# An antibody against the helical face of ribosomal protein L29

The surface this binder covers is helical, with hydrophobic side chains scattered among polar and charged ones. It belongs to ribosomal protein L29 from Bacillaceae, and the binder is an antibody Fv. The structures and all statements about binding here come from computation rather than experiment.

Target sequence: MNKSLILLDIQTLNNELSNNRKRSIKIIKRLQQEPTNLMLKRRLKKIKLDNENISKKQHELWKLYKEK

Starting antibody: VH: QVQLVQSGAEVKKPGSSVKVSCKASGGSISNYVVSWVRQAPGQGLEWMGWILDLVSLPNYAQKFQGRVIITADESSNTAYMELNSLKSEDTAVYYCAKFYGFDADASADDEEYNQDIWGQGTMVTVSS VL: DIVLTQTPLSLPVSLGDQASISCRSSQSLLDDDGDYRLHWYLQKPGQSPKLLIYKASNRASGVPDRFSGSGSGTDFTLKISRVEAEDLGVYFCSQFSLEEPSTFGAGTKLELK

Structure prediction before any mutation:
């Protein structure tokens, strides 16, 4: 896989993390007002799983990039 | 009271990696956004990134993207910063911190959680 | 990135002097709650930075009332009414964000003439 394609994939994953950041901040602000809201806690857990998968993919892509 | 205690000083060769730990006490690491800041000798403060462990969400400064990995482990109540492909210009004191306003689940009116807390710093020296 | 420009970079004083340090931001630091996300730190040699002023004008716990912060929008000032020996060190303004990179000013060294 050439380096330009690897960087494009990393950039796509960065955009997904940025979107998840925005969603997380909004949910956290609502949880400050609704600290026992199970729906909001469940949504954060889904975002957590998604972020873990994105981070694994990024780690592998950066390893490939460094192999040159 | 929340405290952040960092791992000890390290001496590394160029091209190697370092992993600095930051253990929280008096509160759960998942309740904070943990930031990493470094300071080269005689220089200012440089933000490297943060982790919001509640959602496993890292955020990296563009300068460090691809070289830094910031993680947290709730079971050990510890955050980590790993910096790869070390160069001599990476010689610095590395701090973990919870900045003011970086509580993940504190209520707006709970001033006990809205503190500014810094680790003691970890000197990383990169030399051949 | 939000650039914080501090002036002066070095501020020689005598004990008992008033001191004034400026921090200018490349963009407004007003947040959605109507607060300015500009903070002031003092770092003494060999120590971690210590928070002095948060949200432009609020003194952190244990900070003497000779420290005051003011400003709005993009222009902020830290004042020390009567400098004491324990006040010597490097002062940083900072802005922290969950949405954009956090940044620091370059620092102002408060030192004896």
């Amino acid at each position: 896989m050439n380096k330009s394609l690897i960087l494009l994939d990393i950039q796509t994953l960065n955009n997904e993390l940025s979107n998840n950041r925005k969603r997380s901040i909004k949910i956290i602000k609502r949880l400050q007002q609704e600290p026992t809201n199970l729906m909001l806690k469940r949504r954060l857990k889904k975002i957590k799983l998604d972020n873990e998968n994105i981070s694994k993919k990024q780690h592998e892509l950066w390893k490939l990039y460094k192999e040159k | 009271q929340v405290q952040l205690v960092q791992s000890g000083a390290e001496v590394k060769k160029p091209g190697s990696s370092v992993k600095v730990s930051c253990k929280a006490s008096g509160g759960s690491i998942s309740n904070y956004v943990v930031s990493w800041v470094r300071q080269a000798p005689g220089q200012g403060l440089e933000w490297m990134g943060w982790i919001l462990d509640l959602v496993s969400l890292p955020n990296y400064a563009q300068k460090f993207q691809g070289r830094v990995i910031i993680t947290a482990d709730e079971s050990s109540n510890t955050a980590y910063m790993e910096l790869n492909s070390l160069k001599s210009e990476d010689t610095a004191v590395y701090y973990c911190a919870k900045f003011y306003g970086f509580d993940a689940d504190a209520s707006a009116d709970d001033e006990e959680y809205n503190q500014d807390i810094w680790g003691q710093g970890t000197m990383v020296t990169v030399s051949s | 990135d939000i650039v914080l420009t501090q002036t002066p970079l070095s501020l020689p004083v005598s004990l008992g002097d008033q001191a004034s340090i400026s921090c200018r931001s490349s963009q407004s630091l007003l947040d959605d709650d109507g607060d300015y996300r500009l903070h002031w730190y003092l770092q003494k040699p060999g120590q971690s930075p210590k928070l002095l002023i948060y949200k432009a004008s609020n003194r952190a716990s244990g900070v003497p009332d000779r420290f005051s912060g003011s400003g709005s929008g993009t222009d902020f000032t830290l004042k020390i009414s009567r400098v004491e020996a324990e006040d010597l060190g490097v002062y940083f303004c900072s802005q922290f964000s969950l949405e954009e990179p956090s940044t620091f000013g370059a620092g102002t060294k408060l030192e004896l003439k």

Numbering runs sequentially along each chain. Antibody residues are marked heavy or light, and all others belong to the target. Each round is compared with the parent, the best design so far.

## The loops facing Ile25 and Ile28

Problem: What happens when heavy leucine 54 to histidine, in CDR-H2, is combined with light leucine 98 to methionine, in CDR-L3?

Solution: The result is a large predicted loss, and the parent stays. Heavy Leu54 originally rests against Ile28 and light Leu98 against Ile25, both natural hydrophobic pairings. The variant cannot be placed reliably on the target, so its contacts are unknown and neither mutation can be singled out.

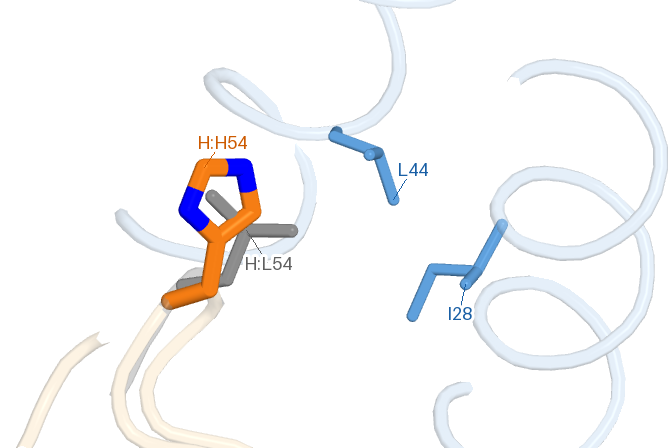
Heavy leucine 54 to histidine is shown with target Ile28 and Leu44, the old side chain in gray, the new in orange and the target residues in blue. Throughout, dashed lines are the polar contacts of just the one model drawn; some don't hold up in repeat predictions, and the text doesn't count them.

Problem: How does the design respond to heavy alanine 104 to phenylalanine, in CDR-H3, with light aspartate 33 to lysine, in CDR-L1?

Solution: It makes a large predicted gain and becomes the parent. Heavy Ala104 only grazes Ile28, whereas the phenylalanine lies against it and hydrogen-bonds to Gln32 through its backbone. Heavy Val55 gives up Ile47. Covering a hydrophobic residue is a plausible benefit, but the light mutation also reverses a charge and may contribute despite having no steady contact before or after.

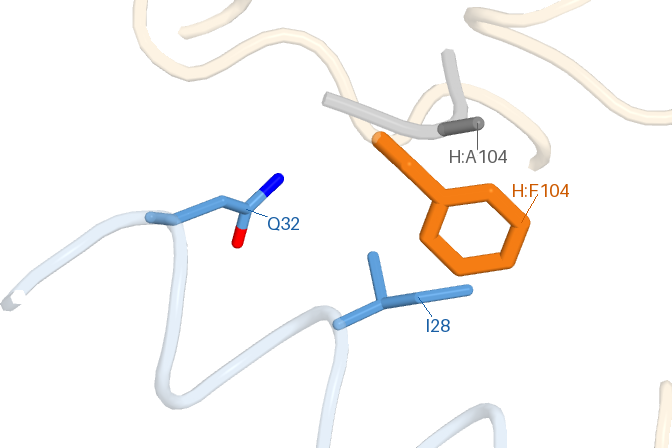
Heavy alanine 104 to phenylalanine appears with target Ile28 and Gln32.

## CDR-H2 and the surface around Arg21

Problem: What does heavy asparagine 59 to glutamate do on its own?

Solution: The predicted effect is strongly negative, so the mutation is dropped. Like the asparagine, the glutamate only brushes Arg21, and it forms no salt bridge. Heavy Trp50 loses Arg21, heavy Leu54 loses Ile28 and heavy Leu57 loses Leu17, although neighbours gain contacts with Ile28, Ile47 and Lys48. The new charge may unsettle the loop.

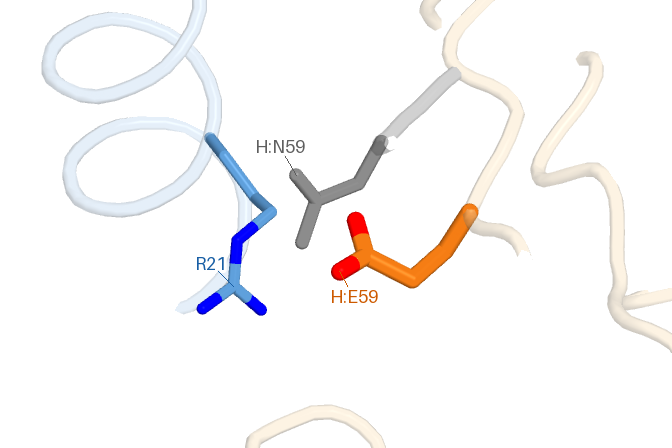
Heavy asparagine 59 to glutamate is drawn beside target Arg21.

Problem: What about heavy asparagine 59 to aspartate, together with heavy aspartate 105 to tyrosine in CDR-H3?

Solution: A large predicted loss follows, and the parent is retained. Heavy Asp59 does form a salt bridge with Arg21, and heavy position 105 trades a glancing contact with Gln32 for packing against Leu31. Other packing appears too, while heavy Gln65 leaves Trp62. These mostly attractive changes do not explain the outcome.

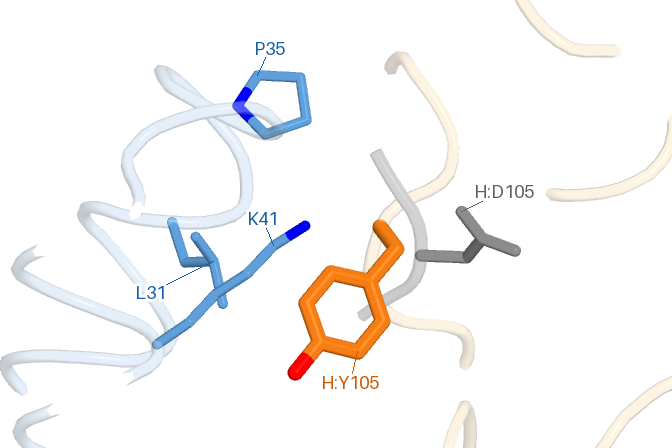
Heavy aspartate 105 to tyrosine is shown with target Leu31, Pro35 and Lys41, the old binder laid onto the new pose.

Problem: Where does heavy leucine 57 to glutamine take the design?

Solution: It brings a predicted gain and is carried forward. The leucine lies against Leu17, Arg21 and Asn51. Glutamine packs against Asn20 and Arg21 and hydrogen-bonds to Ser24, Asn51 and the backbone of Leu17 and Arg21. Its amide can both donate and accept hydrogen bonds, which probably suits this polar spot.

The pose also shifts. Heavy Pro58 now covers Leu17, the backbone of heavy Ser56 bonds to Asn51, and heavy Ser17 reaches Lys66. Heavy Leu54 leaves Ile28, heavy Val55 leaves Ser24, and heavy Gln65 leaves Trp62.

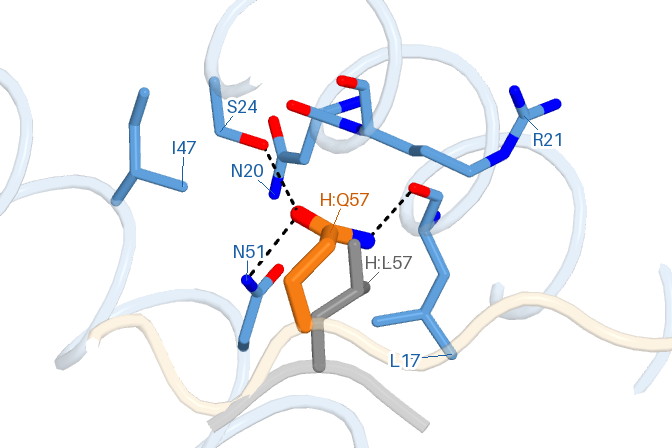
Heavy leucine 57 to glutamine sits among target Leu17, Asn20, Arg21, Ser24, Ile47 and Asn51.

Problem: What comes of heavy aspartate 53 to proline with light phenylalanine 96 to tyrosine, in CDR-L3?

Solution: The predicted effect is positive, and both mutations enter the parent. Heavy position 53 only skims Lys48 in either form, and light position 96 makes no lasting target contact. Proline might stiffen CDR-H2, but the contacts offer no explanation and the credit cannot be divided.

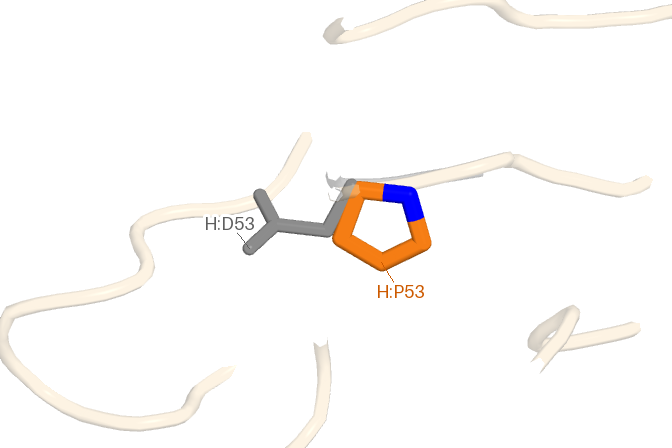
Heavy aspartate 53 to proline is shown with no target residue near enough to draw.

Problem: How does heavy glutamine 57 to methionine fare alongside light tyrosine 96 to phenylalanine?

Solution: The pair produces a large predicted loss and is set aside. Heavy Met57 fits against Arg21 and Ser24 but makes none of the glutamine's hydrogen bonds. Heavy Gln65 also loses a backbone bond to Asn14, while heavy Val55 gains Lys48. Losing the amide is a likely cause, though the light mutation, still without a steady contact, undoes part of the previous round.

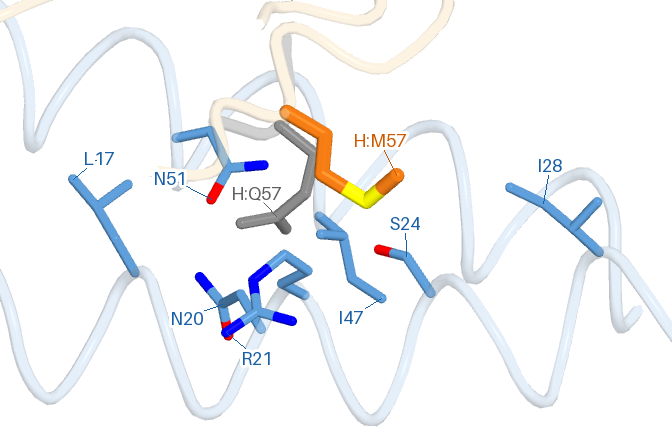
Heavy glutamine 57 to methionine appears with nearby target residues, including Leu17, Arg21, Ser24 and Asn51.

## CDR-H2 from Glu52 across to Arg21

Problem: What follows from heavy valine 55 to glutamine and heavy serine 56 to aspartate?

Solution: The predicted effect is strongly negative, leaving the parent in place. In the parent, heavy Val55 touches Leu44, heavy Ser56 hydrogen-bonds to Glu52, and both backbones bond to Asn51. The variant has no trustworthy pose. An aspartate could repel Glu52, and a glutamine could be a poor partner for Leu44, but both ideas are inferences.

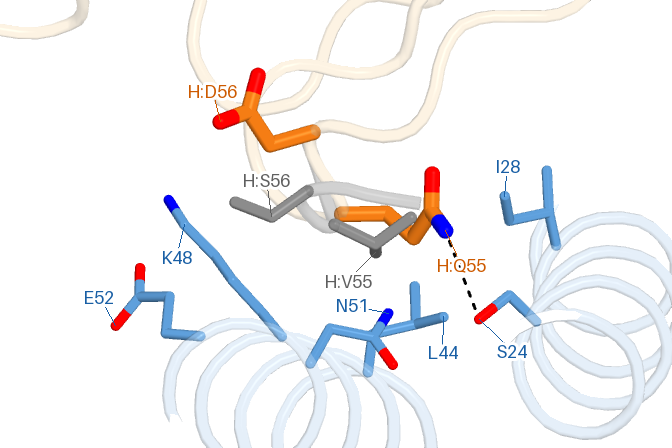
Heavy valine 55 to glutamine and heavy serine 56 to aspartate are drawn with target residues including Leu44, Lys48, Asn51 and Glu52.

Problem: What is the effect of heavy tryptophan 50 to glutamate?

Solution: The predicted effect is neutral, and the parent keeps its tryptophan. Ring packing against Arg21 gives way to a salt bridge. Heavy Asn59 loses the hydrogen bond it now makes to Arg21, while the backbone of light Leu98 gains one. The arginine seems to exchange partners for little net benefit.

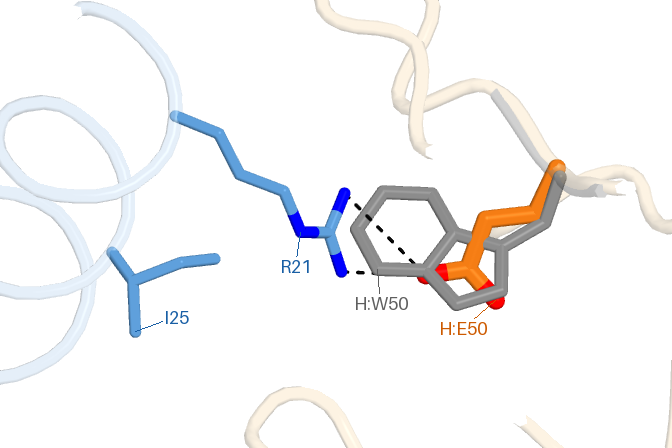
Heavy tryptophan 50 to glutamate is shown with target Arg21 and Ile25.

Problem: How do heavy proline 58 to arginine and heavy asparagine 59 to aspartate work together?

Solution: They give a large predicted loss and are discarded. Heavy Pro58 covers Leu17, but the arginine merely brushes Ser55. Heavy Asp59 replaces a hydrogen bond to Arg21 with a salt bridge. The pose shifts, and heavy Ser56, Gln57 and Ser17 lose contacts with Glu52, Asn20 and Lys66, respectively. Either mutation may be responsible, though an acid at heavy 59 again accompanies a predicted loss.

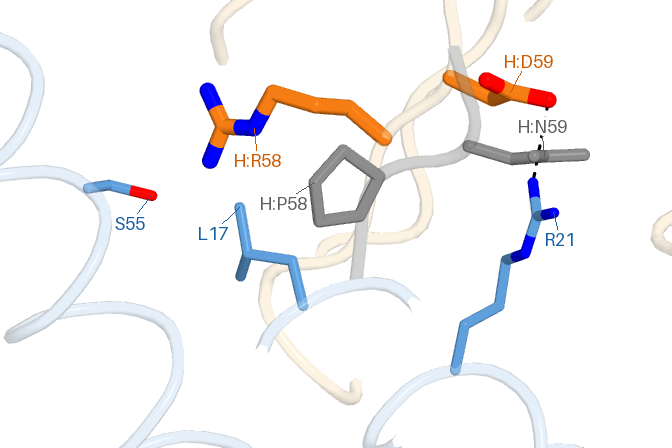
Heavy proline 58 to arginine and heavy asparagine 59 to aspartate appear with target Leu17, Arg21 and Ser55.

## The helix from Arg21 to Gln32

Problem: What happens with heavy asparagine 59 to tyrosine and light glutamate 99 to tyrosine, in CDR-L3?

Solution: Predicted binding is about unchanged, so the parent stands. Heavy Tyr59 lies against Arg21 without the hydrogen bond, and the backbone of light Leu98 bonds to that arginine. Light Tyr99 exchanges a salt bridge with Lys29 for packing against Ile25 and Lys29. Aromatic contact may make up for the polar interactions lost.

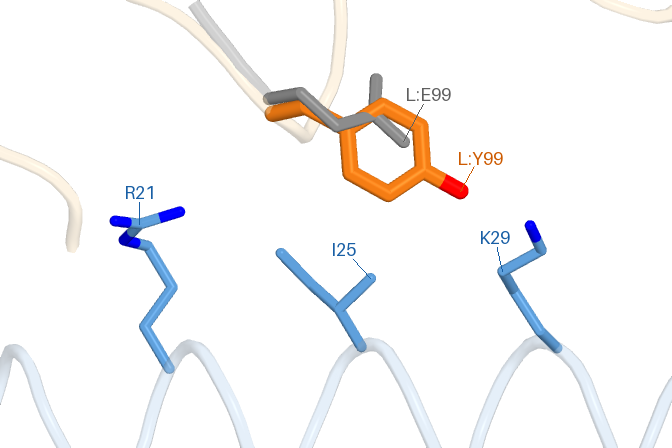
Light glutamate 99 to tyrosine is drawn with target Arg21, Ile25 and Lys29.

Problem: And heavy asparagine 59 to serine with heavy phenylalanine 104 to methionine?

Solution: There is no clear predicted gain or loss, and neither is kept. Heavy Ser59 loses the hydrogen bond and scarcely reaches Arg21, while heavy Met104 still covers Ile28. The asparagine's bond therefore looks dispensable, which suggests that the acids at heavy 59 do more than just remove it.

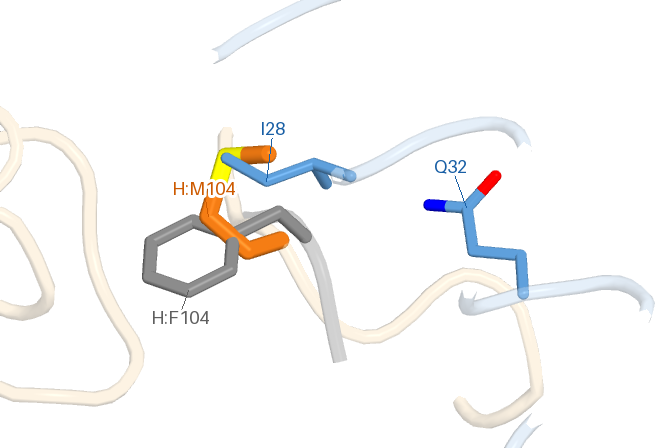
Heavy phenylalanine 104 to methionine is shown beside target Ile28 and Gln32.

Problem: What does heavy phenylalanine 104 to leucine do alone?

Solution: The predicted effect is neutral, and phenylalanine remains. Leucine rests against Ile28 as the ring does. Taken with the methionine variant, this suggests that a sizeable hydrophobic side chain is enough, aromatic or not.

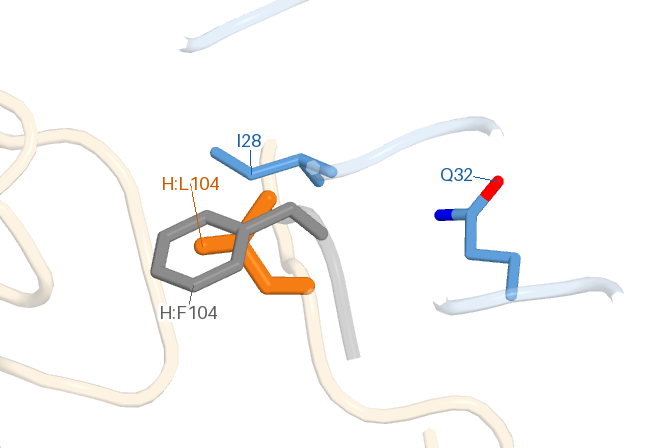
Heavy phenylalanine 104 to leucine appears with target Ile28 and Gln32.

## CDR-H2 between Leu17 and Lys48

Problem: How does the design take heavy leucine 54 to glycine with heavy glutamine 57 to glutamate?

Solution: It suffers a large predicted loss, and the parent is unchanged. Heavy Leu54 by now only grazes Lys48, while heavy Gln57 holds the hydrogen-bond network. No dependable pose emerges for the variant. A charged glutamate cannot donate hydrogen bonds to backbone carbonyls, and glycine may loosen the loop, so either could contribute.

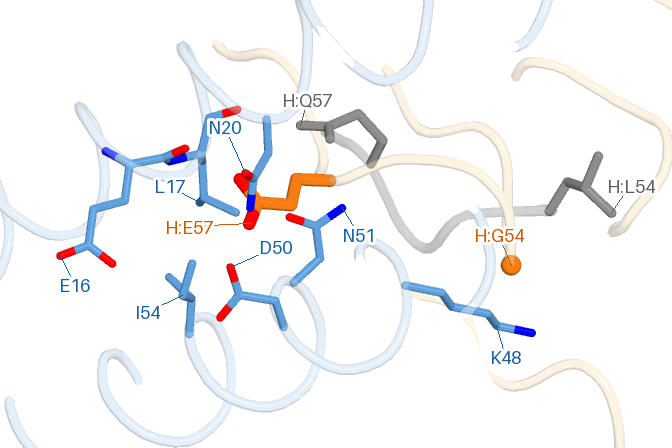
Heavy glutamine 57 to glutamate and heavy leucine 54 to glycine are shown with target residues including Leu17, Asn20, Lys48 and Asn51, the variant laid onto the earlier design's pose.

Problem: What results from heavy leucine 54 to glutamine and heavy serine 56 to alanine?

Solution: Predicted binding holds about level, and the pair is not adopted. Heavy position 54 stays marginal to Lys48. Heavy Ala56 still touches Glu52 but loses the hydrogen bonds to Glu52 and Asn51. New packing by heavy Val55 against Ile47 and heavy Ala106 against Gln32 may compensate, although heavy Tyr60 leaves Asn14.

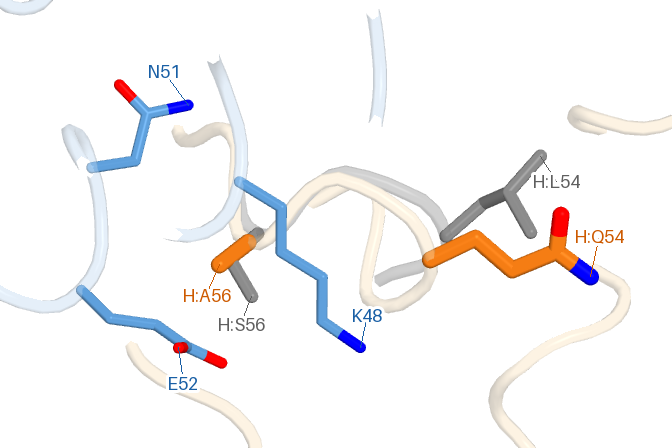
Heavy leucine 54 to glutamine and heavy serine 56 to alanine are drawn with target Lys48, Asn51 and Glu52.

Problem: What does heavy proline 58 to phenylalanine bring?

Solution: It brings a predicted loss, so proline stays. The ring keeps the Leu17 contact and adds Ser55, and heavy Leu54 regains Ile28. However, heavy Gln57 loses Asn20 and its hydrogen bond to Ser24. Arginine here also comes with a lost Asn20 contact, so the compact, rigid proline may help position the neighbouring glutamine.

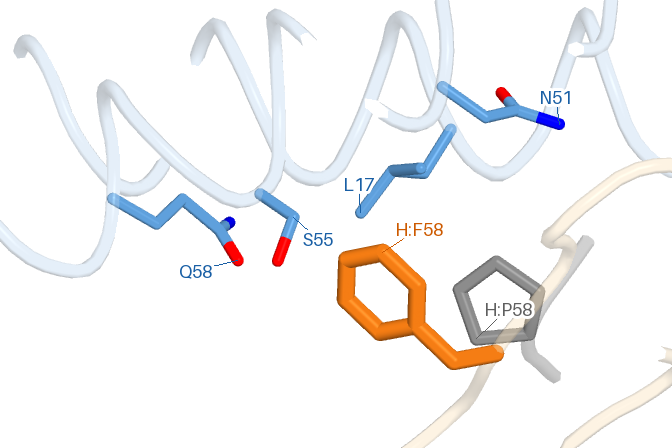
Heavy proline 58 to phenylalanine appears with target Leu17, Asn51, Ser55 and Gln58.

## The whole interface

The best design carries heavy Pro53, Gln57 and Phe104 with light Lys33 and Tyr96. It shows a large predicted gain over the start, and its interface is modelled with confidence.

Final antibody: VH: QVQLVQSGAEVKKPGSSVKVSCKASGGSISNYVVSWVRQAPGQGLEWMGWILPLVSQPNYAQKFQGRVIITADESSNTAYMELNSLKSEDTAVYYCAKFYGFDFDASADDEEYNQDIWGQGTMVTVSS VL: DIVLTQTPLSLPVSLGDQASISCRSSQSLLDDKGDYRLHWYLQKPGQSPKLLIYKASNRASGVPDRFSGSGSGTDFTLKISRVEAEDLGVYFCSQYSLEEPSTFGAGTKLELK

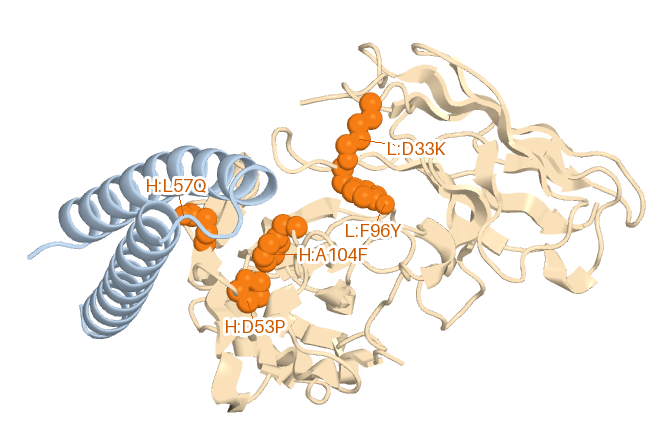
The final complex has the target in pale blue, the binder in pale orange and the side chains that differ from the start as orange spheres.

The modelled interface centres on CDR-H2, with the heavy framework extending it: Tyr60 and Gln65 meet target Asn14, Glu74 pairs with target Lys48, and Asn84 and Ser85 lie against target Trp62. These framework positions are untested.

The predictions favor glutamine at heavy 57, hydrogen-bonding among Leu17, Arg21, Ser24 and Asn51, with proline at heavy 58 over Leu17. They favor a sizeable hydrophobic residue at heavy 104 against Ile28, and are consistent with valine at heavy 55 near Leu44 and a small neutral residue at heavy 56 beside Glu52. Heavy Pro53 and light Tyr96 are favored as a pair, and light Lys33 only in company with heavy Phe104. Heavy 50 and light 99 appear to accept either an acid or an aromatic ring.

The predictions disfavor bulky replacements at heavy 58 and acids at heavy 59, where the neutral residues tried are tolerated. Acids at heavy 56 or 57 are also suspect, though tested only in pairs. No variant that adds a salt bridge to Arg21 yields a predicted gain.